The target is an SCP2 domain-containing protein from a vascular plant, or possibly one domain of it. The site is a largely helical surface, bordered by loops and a strand, that mixes polar and hydrophobic side chains.

Target sequence: MEESKLKAARLLLQMRDHLATDAGKELAEKVGFVYQLNISPKKLGVDEEIFVVDLKKGAVSKGPYEGKPDATFTFTDDDFLAISSGKLNPQMAFIRGKLKIKGSISAAQKFTPDIFPKPSKL

The binder is a 122-residue nanobody, numbered sequentially rather than by an antibody scheme.

Starting sequence: QVQLAESGGGLVQAGGSLRLSCAASGRTSSLNAMGWFRQAPGKERDFVAGIELSDGSTYYADSVKGRFTITRDNYKNTLYLQMDSLKPEDTAVYYCKGGSFYVEDGEPYEVWGQGTLVTVSS

Folding the sequences together gives this model.
Amino acid sequence: MEESKLKAARLLLQMRDHLATDAGKELAEKVGFVYQLNISPKKLGVDEEIFVVDLKKGAVSKGPYEGKPDATFTFTDDDFLAISSGKLNPQMAFIRGKLKIKGSISAAQKFTPDIFPKPSKL
Amino acid sequence: QVQLAESGGGLVQAGGSLRLSCAASGRTSSLNAMGWFRQAPGKERDFVAGIELSDGSTYYADSVKGRFTITRDNYKNTLYLQMDSLKPEDTAVYYCKGGSFYVEDGEPYEVWGQGTLVTVSS
């Protein structure tokens, strides 16, 4: 993850560290799904990097999940950040073709800004 | 299960106006978002404008901001695109799209209309 140039990788590192805290472990138990994130730097499907947010184990890693994730999301780096921060409505992102979704709809509905660490005040 | 039918396309001089309509029929309560797209010959379909049906939020491509207005008449299940200050670059087939990724028993879905041609002469 530290080798990635994606802005998403920095947010996902913060999430990995958060999941090690008591608050992060409670979040992981509450959501309890495994997400695969296919993130492209600029154009969907080009130079894609794959990340896993495993909220069953409380882990974040790079590379494809070795099983069947509960949901798989495909987006660009910028669109991932916009969705994770609440700036881009996920329904509109889907309709516009900016967000591709595969897997459990109930798992996909829990993929909200609340699962990401909030920006701290500086 | 949802059908979309566009109308209102035609020939108009630059600087003129047109209003496109998209009549939705069938299980229209399953739609969570709708939008307009356009496709010039030999090009991909480009997003023009969209509306999130739960809260009425609207979204526009930069190329049409301030000139185009998306609205919906919930009584008639009809989506409108008011196009003002038309330019020759707006010439395209315009498509209505609807859909949702919050579906009860399946994959996300989307539906397209047949398209309506808009030609803007200089």
């Amino acid at each position: 993850m530290e080798e990635s140039k994606l802005k998403a990788a920095r947010l996902l590192l913060q999430m990995r560290d958060h999941l090690a805290t008591d608050a992060g472990k409670e979040l992981a138990e509450k959501v309890g799904f495994v997400y695969q994130l296919n993130i492209s730097p600029k154009k969907l499907g080009v130079d894609e990097e794959i990340f896993v947010v495993d909220l069953k184990k409380g882990a974040v890693s790079k590379g494809p999940y070795e099983g069947k994730p509960d949901a798989t999301f495909t987006f660009t780096d910028d669109d991932f950040l916009a969705i994770s921060s609440g700036k881009l409505n996920p329904q509109m992102a889907f309709i516009r073709g900016k967000l591709k979704i595969k897997g459990s709809i109930s798992a996909a509905q829990k993929f909200t800004p609340d699962i990401f660490p909030k920006p701290s005040k500086l | 299960q949802v059908q979309l039918a566009e109308s209102g396309g035609g020939l108009v001089q630059a600087g003129g106006s047109l209003r496109l309509s998209c009549a939705a029929s069938g299980r229209t309560s399953s739609l969570n978002a709708m939008g307009w797209f356009r496709q010039a010959p030999g090009k991909e379909r480009d997003f023009v404008a969209g509306i999130e049906l739960s809260d009425g939020s609207t979204y526009y491509a930069d190329s049409v901001k301030g000139r185009f207005t998306i609205t919906r008449d919930n009584y008639k299940n009809t989506l409108y695109l008011q196009m003002d200050s038309l330019k020759p670059e707006d010439t395209a087939v315009y498509y209505c799209k609807g859909g949702s990724f919050y579906v009860e028993d399946g994959e996300p879905y989307e539906v397209w209309g047949q398209g309506t041609l808009v030609t803007v002469s200089s």

All structures here are modeled, so every binding effect is a prediction, not a measurement. Initially, the binder's CDR loops gather around target Q91, F94 and I95, while its framework residues F37 and F47 rest against target R96. Each variant is made from, and compared with, the working design, meaning the best so far.

## Variant 1: S100R

S100R appears detrimental to predicted binding. In CDR3, the binder's S100 hydrogen-bonds to target Q91. With arginine there, no reliable pose emerges; the long, charged side chain may be hard to accommodate. The starting sequence remains the working design.

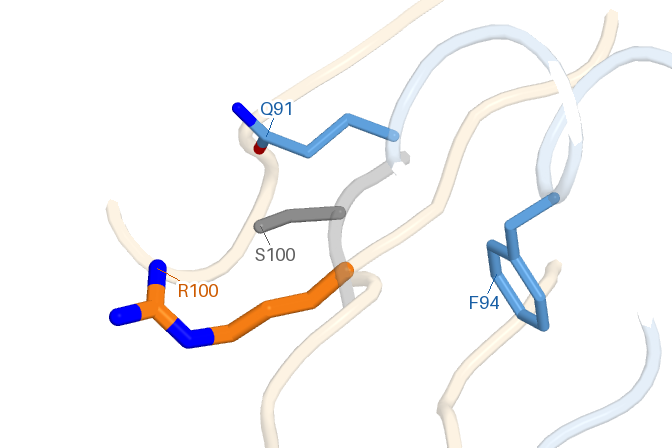
S100R beside target Q91 and F94, with the old side chain gray, the new one orange and target residues blue. Each close-up shows one of several predicted models, with close polar atoms joined by dashes; some don't hold up in repeat predictions, and the text doesn't count them.

## Variant 2: I51V + E52Q + F101L

The takeaway for I51V + E52Q + F101L is that predicted binding holds steady. In CDR2, V51 still grazes target M92 and Q52 still meets target Q91. In CDR3, leucine keeps phenylalanine's contacts with target P90, Q91, F94 and I101, suggesting that an aromatic ring is dispensable. Binder S100 and Y102 lose hold of target Q91 at no evident net cost. The set is not retained.

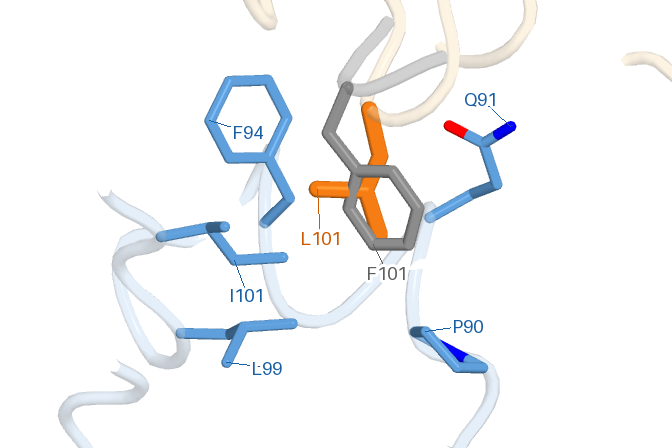
F101L among target P90, Q91, F94, L99 and I101.

## Variant 3: N32T + E52R + K97D

N32T + E52R + K97D renders the binder far less potent in the prediction. Originally, N32 in CDR1 and E52 touch target Q91, while K97 in CDR3 lies against target I95 and hydrogen-bonds to its backbone. The variant has no dependable pose. Aspartate cannot donate lysine's hydrogen bond, but with a second charge reversal and another replacement present, the cause remains open.

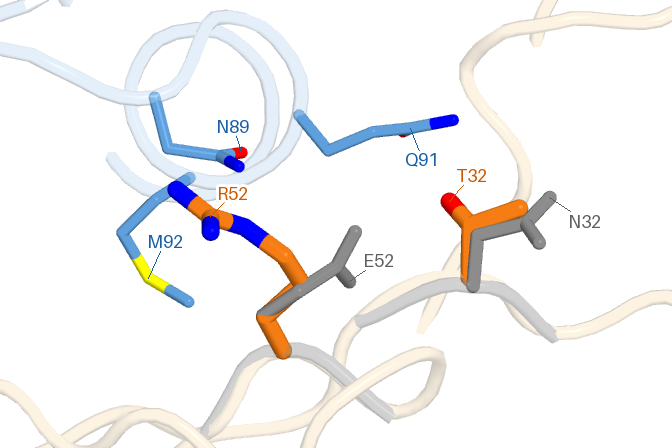
E52R and N32T laid onto the earlier design's pose, near target N89, Q91 and M92.

## Variant 4: K97Y + F101I + Y109F

The set K97Y + F101I + Y109F is predicted to underperform the working design. These CDR3 replacements remove the amine that bonds to target I95, reshape the side chain against target F94 and I101, and take a hydroxyl from a ring that only brushes target F94. The model settles on no clear arrangement, and their effects cannot be separated.

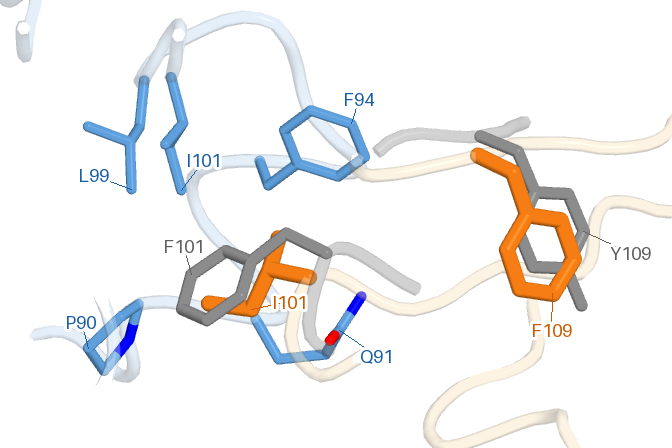
F101I and Y109F with target P90, Q91, F94, L99 and I101.

## Variant 5: Y59Q + Y102N + P108V

With Y59Q + Y102N + P108V in place, predicted binding is about the same. In CDR2, Q59 keeps contact with target M92 and adds a hydrogen bond to target R96. In CDR3, V108 covers target F94, I101 and I105 as proline does, but N102 gives up tyrosine's packing on target Q91 and Q109 for glancing contacts. Binder V103 picks up target Q109, while S100 loses its hydrogen bond. Gains and losses may cancel, and the working design stands.

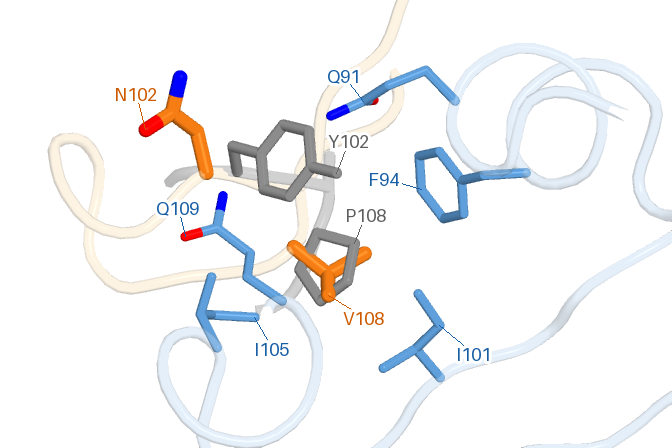
P108V and Y102N alongside target Q91, F94, I101, I105 and Q109.

## Variant 6: P108N

P108N appears to harm modeled binding. Proline sits on the hydrophobic patch of target F94, I101 and I105, whereas asparagine yields no trustworthy pose. Since valine preserves those contacts in variant 5, the likelier problem is a polar amide on a nonpolar surface, rather than loss of the ring.

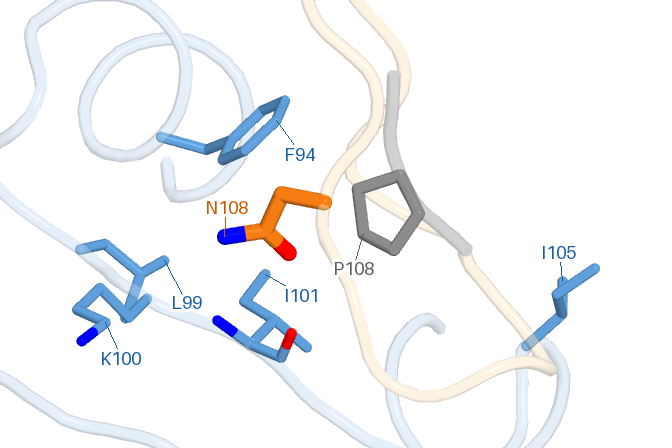
P108N near target F94, L99, K100, I101 and I105.

## Variant 7: G50E

For G50E, the takeaway is that predicted binding deteriorates sharply. The binder's G50, in CDR2, just reaches target M92. Glutamate leaves the pose unresolved, perhaps because it puts bulk and charge where glycine has no side chain.

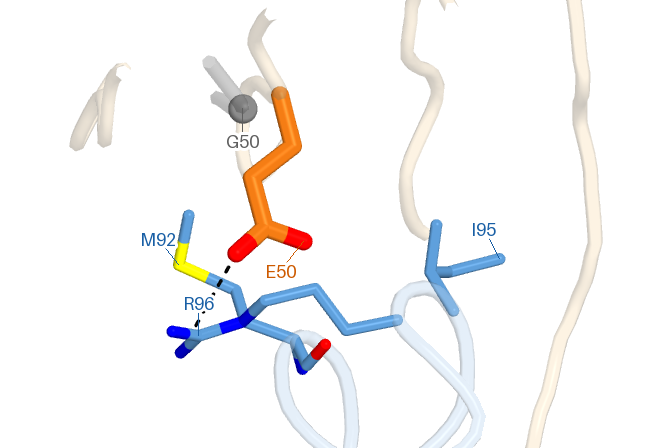
G50E with target M92, I95 and R96.

## Variant 8: G99P

G99P is expected to render the binder less potent. This CDR3 glycine lightly touches target I95, and the proline variant finds no convincing placement. Proline adds bulk and restricts the backbone, either of which could disturb the loop.

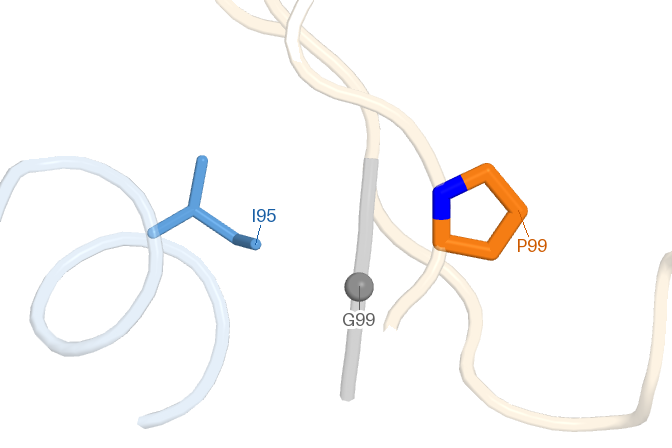
G99P laid onto the earlier design's pose, next to target I95.

## Variant 9: S100A + F101G + Y102S

The set S100A + F101G + Y102S falls far short of the working design in predicted binding. It removes serine's hydrogen-bonding hydroxyl and both aromatic rings, which between them span target P90, Q91, F94, I101 and Q109. No credible complex results. Stripping so much surface from CDR3 is a plausible cause, though no single replacement can be blamed.

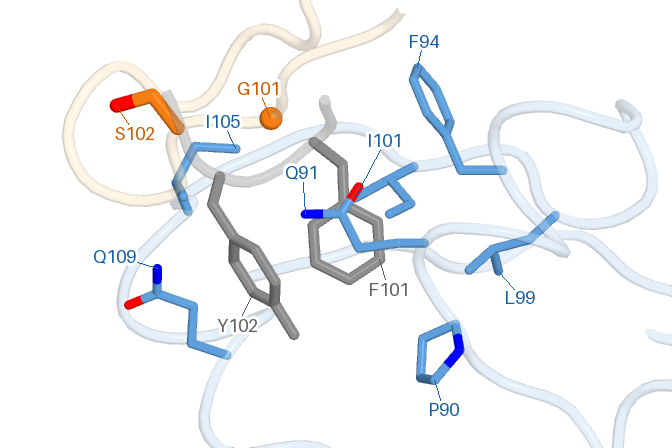
F101G and Y102S laid onto the earlier design's pose, with target P90, Q91, F94, L99, I101, I105 and Q109.

## Variant 10: E52I

With E52I in place, predicted binding is stronger. Glutamate packs only against target Q91; isoleucine also reaches target N89 and M92, and binder F47 gains contact with that methionine. A branched hydrocarbon probably suits this surface better than a carboxylate, which is costly to strip of water. Binder S100's hydrogen bond to target Q91 disappears, so it seems expendable. E52I enters the working design.

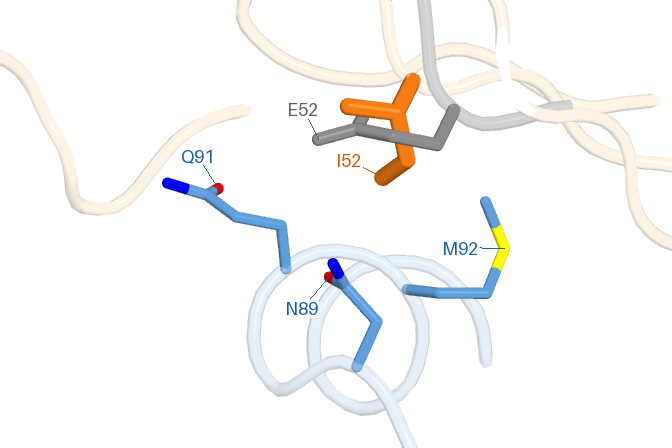
E52I against target N89, Q91 and M92.

## Variant 11: K97W

K97W appears unfavorable for predicted binding. Tryptophan packs against target F94 and I95 but loses lysine's hydrogen bond to the I95 backbone. The binder shifts, forming contacts through F47 and Y59 while pulling N32 off target Q91 and I52 off target N89 and M92. The extra packing apparently cannot repay those losses.

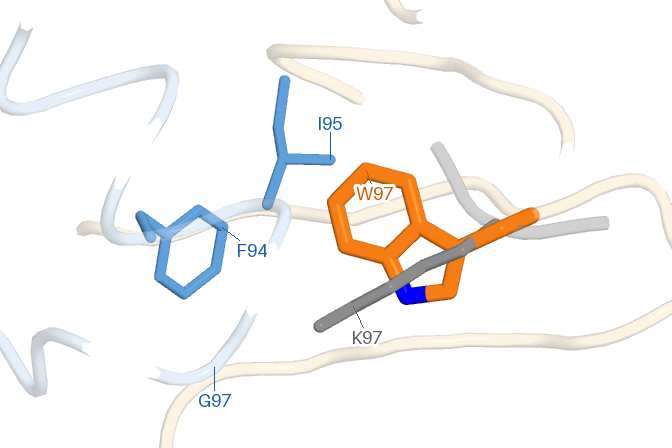
K97W beside target F94, I95 and G97.

## Variant 12: A33Y + G98H + Y102T

The takeaway for A33Y + G98H + Y102T is a steep decline in predicted binding. In CDR1, Y33 extends alanine's contact with target I95 to F94. In CDR3, H98 loses glycine's faint touch on target I95, and T102 trades target Q91 and Q109 for a hydrogen bond to the target's G103 backbone. The pose moves, and binder I52 again leaves target N89 and M92. Added bulk may drive the displacement, but no replacement is isolated.

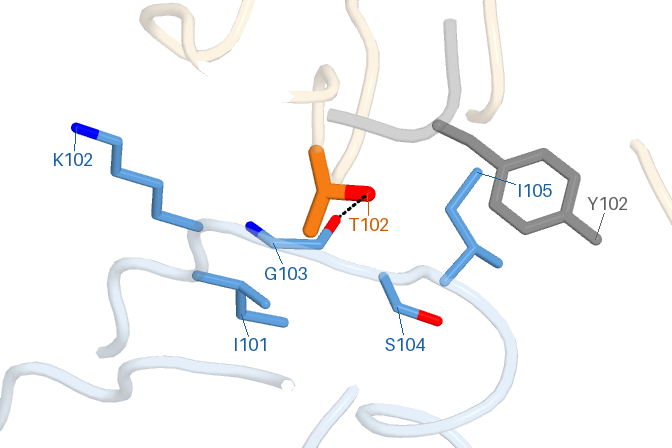
Y102T, with the old binder laid onto the new pose, near target I101, K102, G103, S104 and I105.

## Variant 13: G50W

G50W renders the binder much less potent, by prediction. Glycine's light contact with target M92 gives way to an uncertain pose. Acidic and aromatic replacements both fare very badly here, which points to lack of room more than to charge.

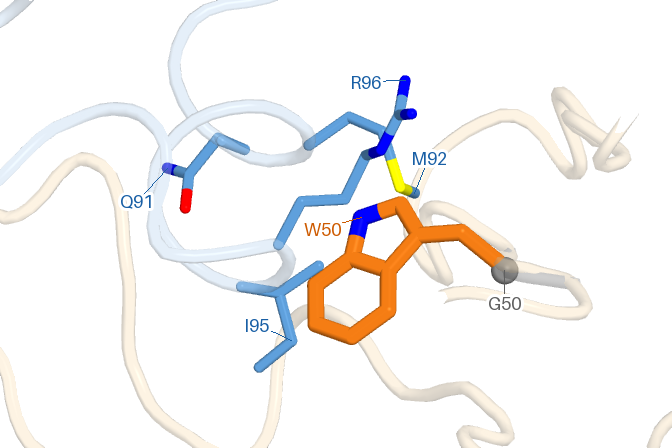
G50W laid onto the earlier design's pose, among target Q91, M92, I95 and R96.

## Variant 14: N32L

N32L roughly matches the working design in predicted binding. Leucine lies against target Q91 as asparagine does and gains no new partner. The amide seems unnecessary, yet hydrophobicity alone brings no evident benefit. Asparagine stays in the working design.

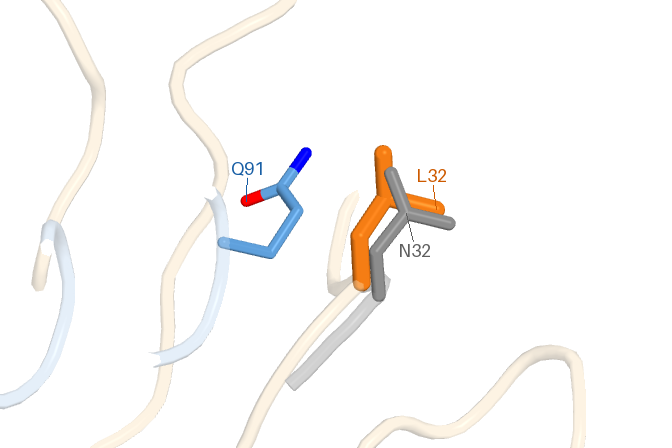
N32L next to target Q91.

## Variant 15: G106D

With G106D in place, binding is predicted to be stronger. This CDR3 glycine merely skims target I105; aspartate packs against target G103 and S104 and hydrogen-bonds to the I105 backbone. A short carboxylate is well suited to accepting bonds from backbone amides where a loop enters a helix, which may explain the gain. Binder Y59 and F101 also gain hydrogen bonds, to target N89 and Q91 respectively, while P108 loses target I105. G106D joins E52I in the working design.

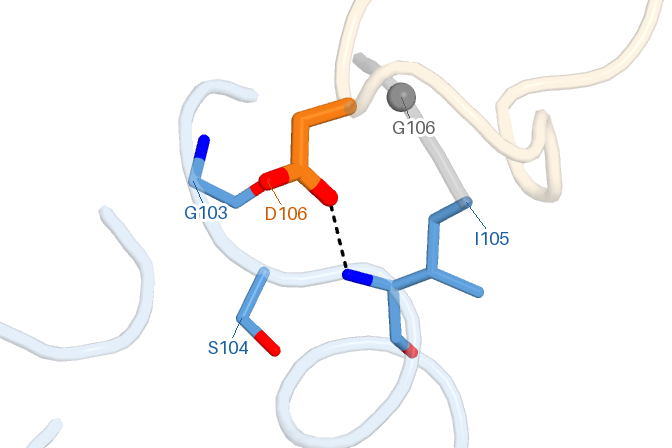
G106D with target G103, S104 and I105.

## Variant 16: G99A

G99A appears detrimental to modeled binding. Alanine presses on target F94 and I95, which glycine only grazes, but binder A33 leaves target Q91, and Y59 and F101 lose their new hydrogen bonds. Together with the proline result, this suggests that position 99 needs glycine's small size or backbone freedom.

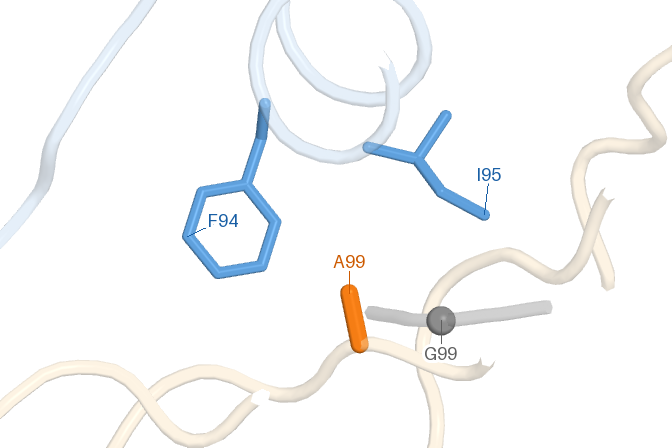
G99A against target F94 and I95.

## Variant 17: N32I + E107R + E110L

The takeaway for N32I + E107R + E110L is that predicted binding improves greatly. I32 keeps asparagine's contact with target Q91 and adds target I105. In CDR3, L110 packs against target F94 and I95, where glutamate scarcely reaches F94. R107 only brushes target G103, and the glutamate it replaces has no lasting contact.

Binder D106 gains hydrogen bonds to target S104 and I105. Binder F101 picks up target I105 but leaves P90, while A33 loses target Q91 and Y59 loses its bond to target N89. Fuller hydrophobic coverage is a reasonable explanation, although the credit belongs to the set. All three replacements are kept.

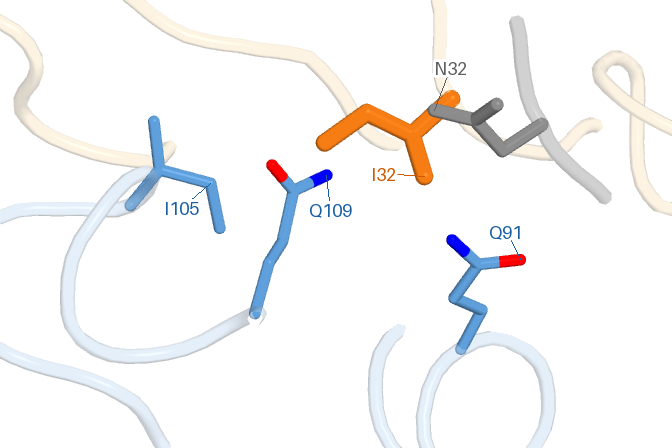
N32I near target Q91, I105 and Q109.

## What the target asks of a binder

The best design overall carries N32I + E52I + G106D + E107R + E110L. Its interface is modeled with confidence, and its predicted binding far exceeds that of the start.

Final sequence: QVQLAESGGGLVQAGGSLRLSCAASGRTSSLIAMGWFRQAPGKERDFVAGIILSDGSTYYADSVKGRFTITRDNYKNTLYLQMDSLKPEDTAVYYCKGGSFYVEDDRPYLVWGQGTLVTVSS

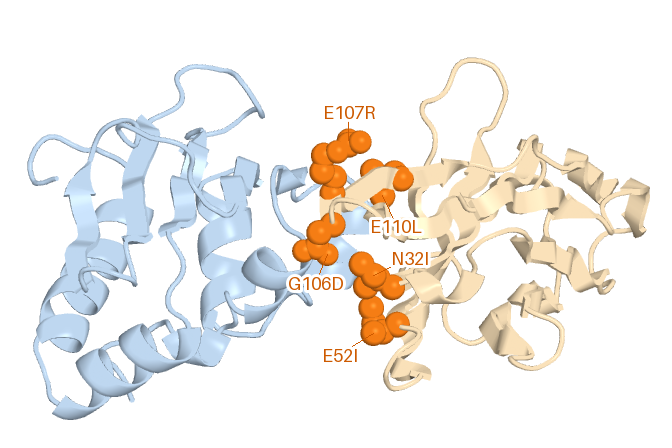
The final complex, with the target pale blue, the binder pale orange and side chains that differ from the start as orange spheres.

The predictions favor nonpolar coverage of target F94, I95, I101 and I105, supplied by binder A33, F101, P108 and L110, with I32 bridging target Q91 and I105. Positions 32 and 110 improve only as part of a set. Around target N89, Q91 and M92, they favor isoleucine at binder position 52, with F47 and Y59 alongside and F37 against target R96.

The favored polar contacts reach the target's backbone: binder K97 bonds to target I95, and binder D106 bonds along target S104, I105 and S106.

The predictions argue for keeping glycine at binder positions 50 and 99, and against tryptophan at 97, arginine at 100, asparagine at 108, or shrinking positions 100 to 102 together. They also caution against bulk that gains local contact while displacing the rest of the interface.